# Side-chain replacements in a minibinder for a Toprim domain-containing protein

The target is a Toprim domain-containing protein.

Target sequence: MGNILNFMLTDQIRSMKREAEALPDLVVVVEGKKDKAVLEYFGFKNVIEIAGKPLEEVVDEVKEFKEAAILTDFDDEGRRKASRLAKLFNSLGIKNYFHLRRKFKRLFKVCKVEELFSLIKLLGDDYYGETCSIHDKIFNRSRIFMRRNSRKARCNRGYIRPD

Starting binder sequence: SPEFRREALEFHERFADKVEGSPLDADILRRARELLARARRKIESGEAIEEALREMQAFALENEDVSDLMDEVADELAQ

Nothing here was tested in the lab: the structures and all effects on binding are a model's predictions.

## Candidate 1: E7Q/L61V/E62R

The template, meaning the best binder so far, is initially the starting design. How does it respond to E7Q in helix 1 with L61V/E62R in helix 3?

Result: Predicted binding is reduced, so the template stays. Binder E7 hydrogen-bonds to the backbone of target M1, N3 and I4, whereas Q7 only rests against M1 and I4. V61 keeps leucine's contacts with target R106 and L107, and R62 adds a backbone hydrogen bond to R106. Binder Q57 also loses its bond to the backbone of target M8. The missing bonds may matter, but no single replacement can be blamed.

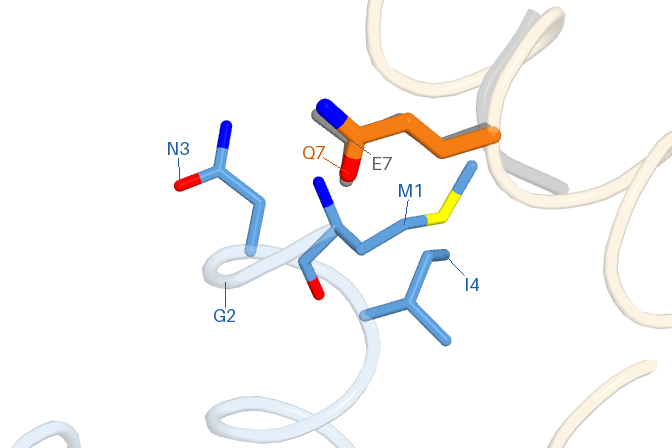
E7Q beside target M1, N3 and I4, with the old side chain in gray, the new one in orange and target residues in blue. In every panel, a dashed line is a polar contact in that particular model; the text follows the consensus of the predictions, so the two can differ.

## Candidate 2: N63H

What does histidine do in the binder loop between helices 3 and 4?

Result: Predicted binding is essentially unchanged, and N63H is not kept. Both asparagine and histidine only graze target R106, which suggests that this position contributes little.

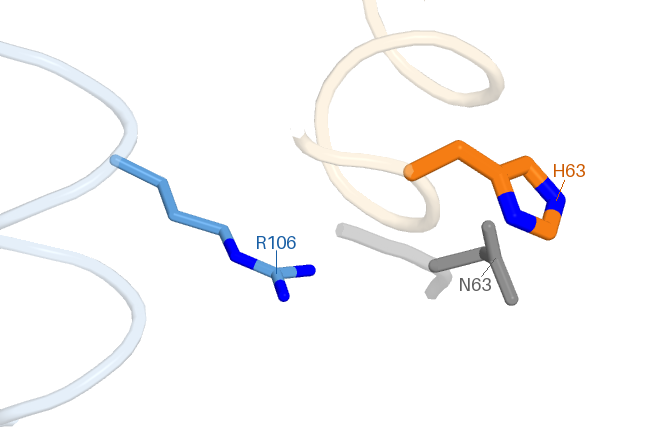
N63H near target R106.

## Candidate 3: R54K

Can lysine stand in for arginine in binder helix 3?

Result: The two are about level by the score, and the template retains R54. Arginine lies against target F7 and D11 and forms a salt bridge with D11, but also sits near the positive target R14. Lysine keeps the packing while losing both the bridge and the like-charge encounter. Those effects may cancel.

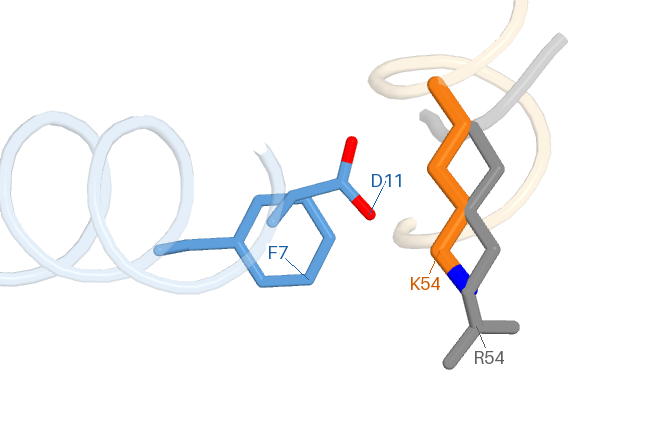
R54K with target F7 and D11.

## Candidate 4: E10P/E62K/L77Y

What follows from proline in helix 1, lysine in helix 3 and tyrosine in helix 4?

Result: The combination is predicted to impair binding and is set aside. Binder E10 rests on target M1, a contact P10 does not maintain. Y77 meets M1 as leucine does, and position 62 remains at the fringe of target R106. Proline lacks the backbone NH that a helix needs, making it a plausible cause, though it is not tested alone.

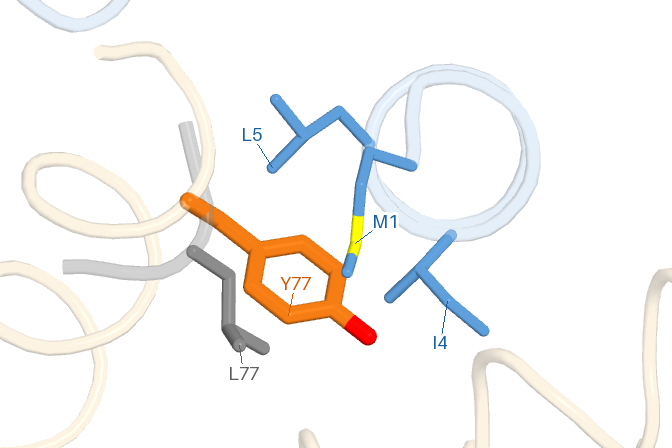
L77Y with target M1, I4 and L5.

## Candidate 5: F4V

How does a smaller hydrophobic side chain fare near the start of binder helix 1?

Result: F4V is inferior by the score, so phenylalanine stays. Its ring spans target N3, I4 and F7, while valine reaches only N3. Binder L53 picks up contact with I4, apparently without making up the difference. This lone replacement suggests that the nonpolar patch of I4 and F7 needs a side chain large enough to cover it.

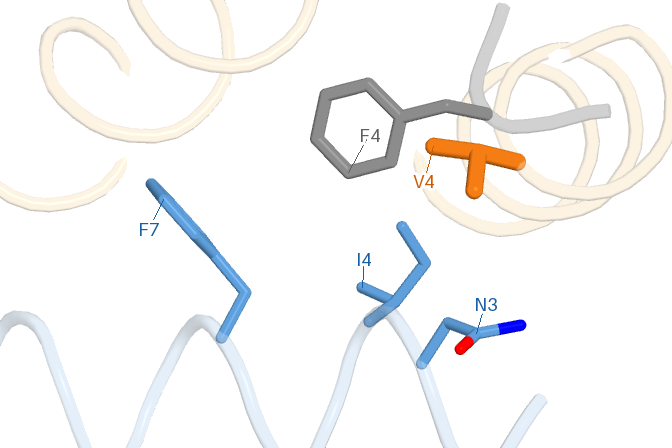
F4V facing target N3, I4 and F7.

## Candidate 6: A74K

What happens when an alanine in binder helix 4 becomes lysine?

Result: A74K is predicted to improve binding, and this candidate becomes the template. Alanine hardly reaches target L5, but lysine lies against both L5 and M8. Although its tip is charged, lysine has a long hydrocarbon stem that probably suits these nonpolar neighbors.

Other binder residues adjust too. L53 meets target I4, Q57 gains hydrogen bonds to target D11 and Q12, and E7 gives up some contact with target N3. The benefit belongs to A74K, but some of it may be indirect.

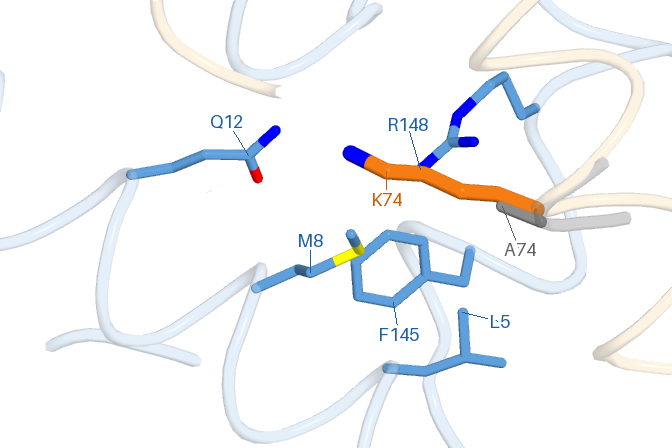
A74K among target L5, M8, Q12, F145 and R148.

## Candidate 7: D65E

Does lengthening an acidic side chain in helix 4 make a difference?

Result: Predicted binding holds steady, and D65E is not adopted. Neither residue has a lasting contact with the target. A salt bridge between binder D68 and target K152 disappears at no evident cost.

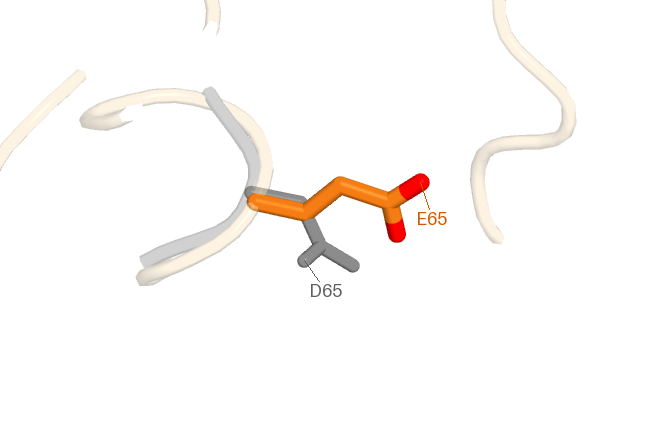
D65E, with no target residue close enough to be drawn.

## Candidate 8: E7W/L61Y/L77V

How does the binder take aromatic rings at 7 and 61, together with valine at 77?

Result: This candidate is far inferior by the score and is dropped. In the template, E7 bonds to the target's N-terminal backbone, L61 sits against target R106 and L107, and L77 touches target M1. The model cannot place the variant reliably, so its contacts are unknown. The larger rings may crowd their sites, but that is conjecture.

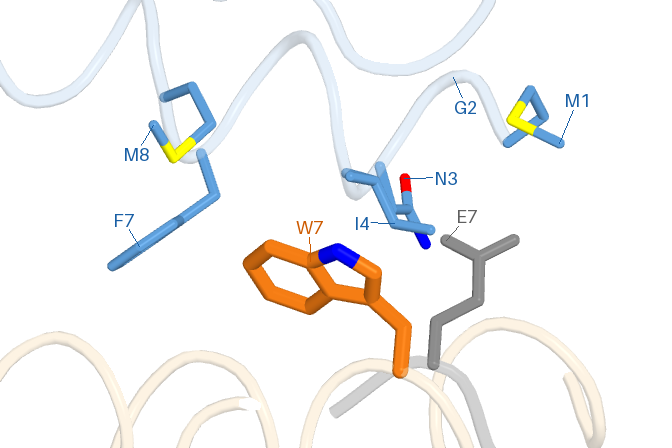
E7W with target M1, N3, I4, F7 and M8.

## Candidate 9: P2A/I49V/N63H

What comes of pairing the loop histidine with P2A in helix 1 and I49V in helix 3?

Result: There is no clear change in predicted binding, and none of these is carried forward. Binder positions 2 and 49 stay clear of the target before and after, and H63 only brushes target R106. The interface seems largely indifferent to them.

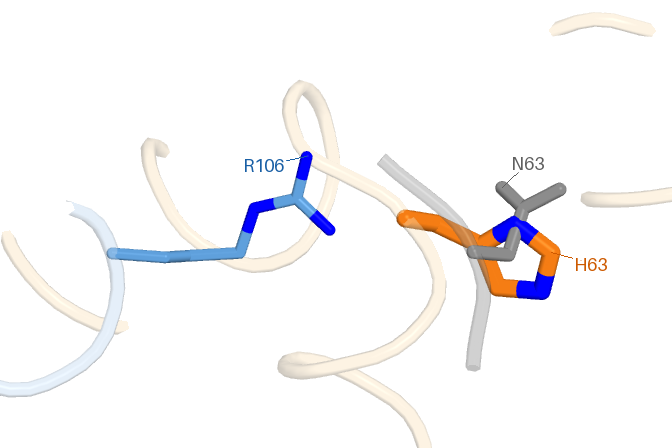
N63H alongside target R106.

## Candidate 10: N63H/M70L/V73A

And if the histidine comes with two hydrophobic replacements in helix 4?

Result: The candidate roughly ties with the template by the score and does not replace it. L70 packs against target M8, where M70 has no consistent contact in this template. Position 73 stays out of the interface, and H63 remains marginal. An added nonpolar contact does not necessarily bring a predicted gain.

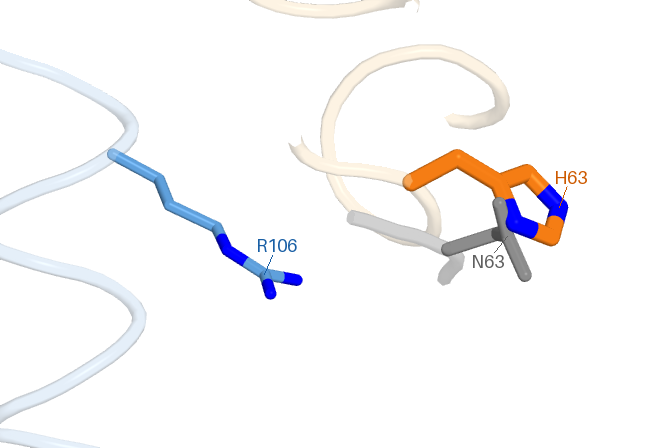
N63H next to target R106.

## Candidate 11: E7W/L61F/L77K

What is the effect of tryptophan at 7, phenylalanine at 61 and lysine at 77?

Result: Predicted binding is sharply reduced, and the template stands. The binder adopts a different pose. F61 lies against target F98 and R102, away from leucine's partners R106 and L107. W7 and K77 make no stable target contact, so their predecessors' hold on the target's N-terminus is gone. As in candidate 8, large rings at 7 and 61 are suspects, but their effects cannot be separated from the change at 77.

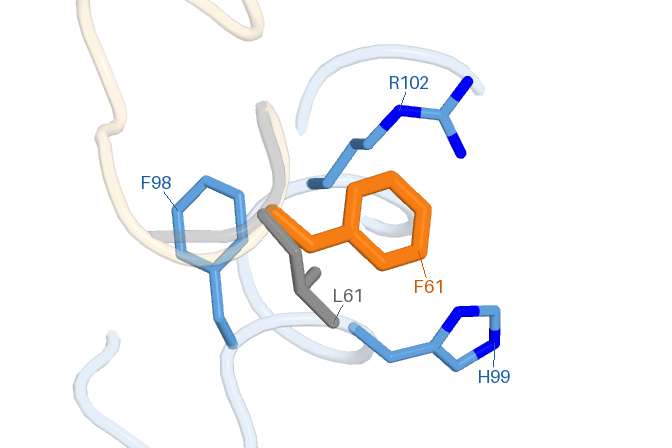
L61F near target F98, H99 and R102, with the template laid onto the candidate's pose.

## Candidate 12: E64M/S67P/K74E

How does helix 4 handle a methionine, a proline and a charge reversal?

Result: Together they are predicted to impair binding severely, and all are discarded. No dependable pose emerges. In the template, E64 skims target R106, S67 hydrogen-bonds to target K109, and K74 covers target L5 and M8. Proline removes the serine hydroxyl and may distort the helix, while glutamate offers a shorter nonpolar stem than lysine. Either could contribute.

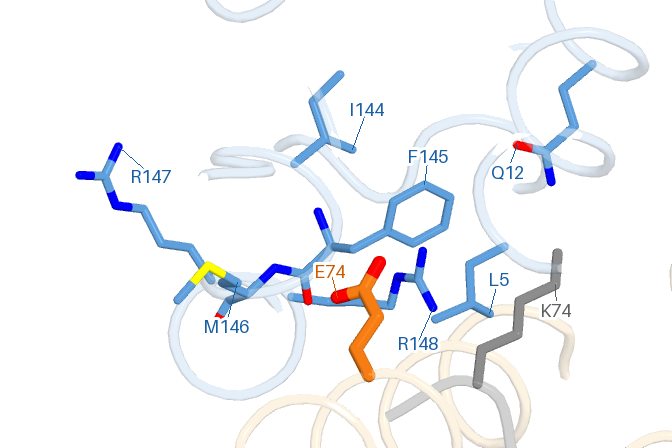
K74E overlaid on the template's pose, near target L5, Q12, F145 and R148.

## Candidate 13: A78R

What does a long, positive side chain do at the end of helix 4?

Result: Predicted binding stays about the same, so alanine remains. A78 makes only glancing contact with target L5, and arginine does little more than skim L5 and target S142. Extra length seems to offer little without a surface to settle on.

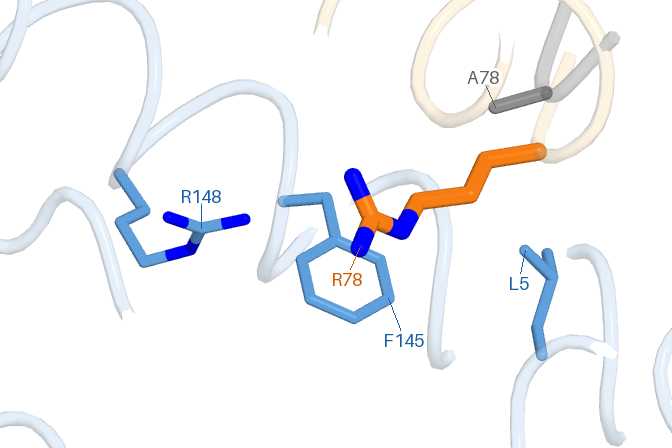
A78R near target L5, F145 and R148.

## Candidate 14: F4Q/E64R/D71E

What if glutamine enters helix 1 while two acidic residues in helix 4 are replaced?

Result: By the score this variant is greatly inferior, and it is not kept. Its placement is too uncertain to read contacts from. F4Q removes the ring covering target I4 and F7, E64R puts a positive charge near target R106, and D71E lengthens the salt-bridge partner of target K109. Candidate 5 makes loss of the ring a likely contributor, though perhaps not the only one.

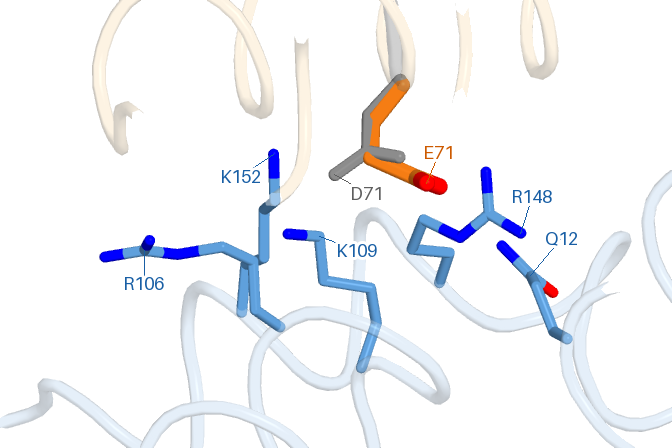
D71E overlaid on the template's pose, with target R106, K109, R148 and K152.

## Candidate 15: E7Q/F11Y/E50F

How do glutamine and tyrosine in helix 1 combine with phenylalanine in helix 3?

Result: The set is predicted to impair binding, leaving the template in place. Q7 keeps the hydrogen bond to the backbone of target I4, but not those to M1 and N3. Y11 adds target I4 to phenylalanine's contact with M8, and F50 rests on target F7 as glutamate does. Elsewhere, binder R54 no longer packs against target D11, and binder Q57 and D68 lose their links to target Q12 and K152. These scattered losses point to no single cause.

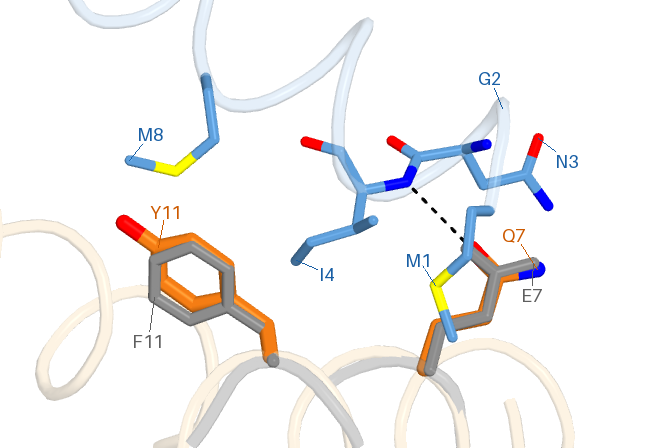
E7Q and F11Y with target M1, N3, I4 and M8.

## Candidate 16: L53W/N63H/D71S

What results from tryptophan in helix 3, histidine in the loop and serine in helix 4?

Result: Predicted binding is improved, and all three replacements enter the template. L53 touches target I4 and F7, whereas W53 spreads across F7, M8 and D11 and hydrogen-bonds to D11. Tryptophan suits such a mixed surface, offering a broad ring for the nonpolar residues and an NH for the acid.

S71 gives up aspartate's salt bridge with target K109, while binder E64 gains one with target K105. Binder Q57 shifts from target M8 to L107, and H63 stays peripheral. W53 is the likeliest source of the gain, but no candidate isolates it.

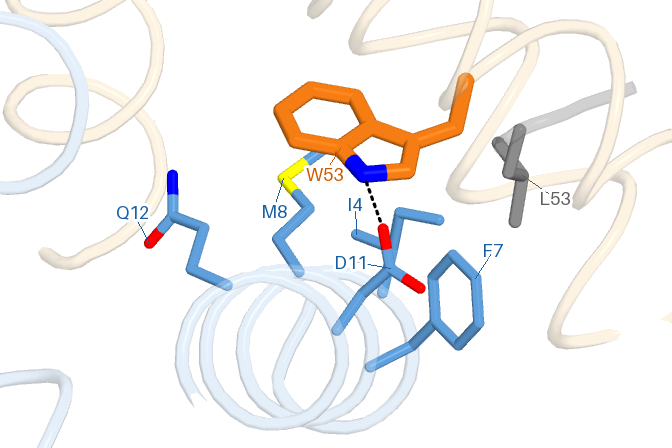
L53W among target I4, F7, M8, D11 and Q12.

## Candidate 17: E7V/E10I/A78Q

How do two branched hydrophobic residues in helix 1 fare alongside glutamine at the end of helix 4?

Result: A large drop in binding is predicted, so the template is retained. The model finds no convincing arrangement for the complex. Valine cannot make E7's side-chain hydrogen bonds to the target's N-terminal backbone, and both valine and isoleucine favor helices less than glutamate does. E10 touches target M1 in the template, while A78 is only at the rim. The helix 1 changes therefore look the more likely cause.

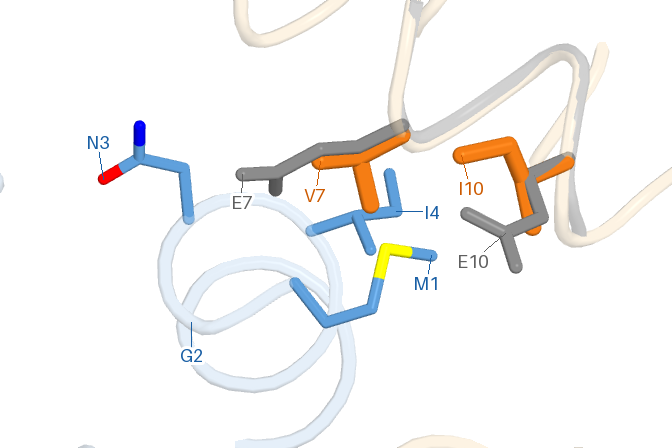
E7V and E10I overlaid on the template's pose, beside target M1, N3 and I4.

## Candidate 18: E7Q/I28V/V73A

What happens when glutamine at 7 is joined by smaller side chains in helices 2 and 4?

Result: This candidate is superior by the score and becomes the template. Q7 keeps the packing and backbone hydrogen bond with target I4 but lets go of M1 and N3. Positions 28 and 73 have no regular target contact before or after. Binder L77 gains contact with target L5, and binder D75 parts from target S150.

The contacts do not readily explain the gain. E7Q also appears in the inferior candidates 1 and 15, so glutamine is compatible with this design without being shown to be preferable.

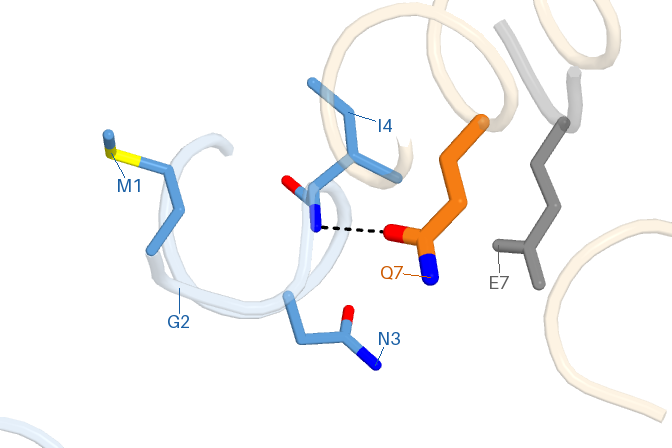
E7Q with target M1, N3 and I4.

## The final design

Candidate 18 is the best overall and is far superior to the starting design by the score, with a confidently predicted interface. It carries E7Q/I28V/L53W/N63H/D71S/V73A/A74K.

Final binder sequence: SPEFRRQALEFHERFADKVEGSPLDADVLRRARELLARARRKIESGEAIEEAWREMQAFALEHEDVSDLMSEAKDELAQ

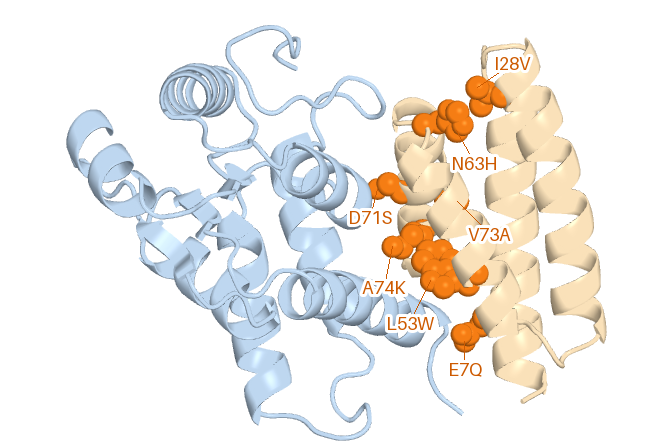
The final complex, with the target in pale blue, the binder in pale orange and side chains that differ from the start as orange spheres.

## What this target wants from a binder

The predictions favor broad coverage of the target's nonpolar I4, L5, F7 and M8. The firmest evidence, from single replacements, supports a large ring at binder position 4 for I4 and F7, and a long side chain such as lysine at 74 for M8. Binder F11, E50 and L77 complete the cover. Tryptophan at 53 joins this patch to target D11, though its benefit is seen only in combination.

Polar groups surround that core. Binder position 7 appears to suit glutamate or glutamine, either of which can hydrogen-bond to the target's N-terminal backbone. Binder R54 pairs with target D11, though lysine does about as well, and binder Q57 bonds to target Q12. In a second patch, binder L61 lies against target K103, R106 and L107, while binder S67 and D68 offer a hydroxyl and an acid to target K109.

The predictions argue against shrinking binder F4. With less certainty, since these changes come only in groups, they also disfavor hydrophobic residues at 7, aromatic rings at 61, glutamate at 74 and proline at helical positions 10 and 67. The replacements tried at peripheral positions 2, 49, 63 and 65, and arginine at 78, appear to make little difference.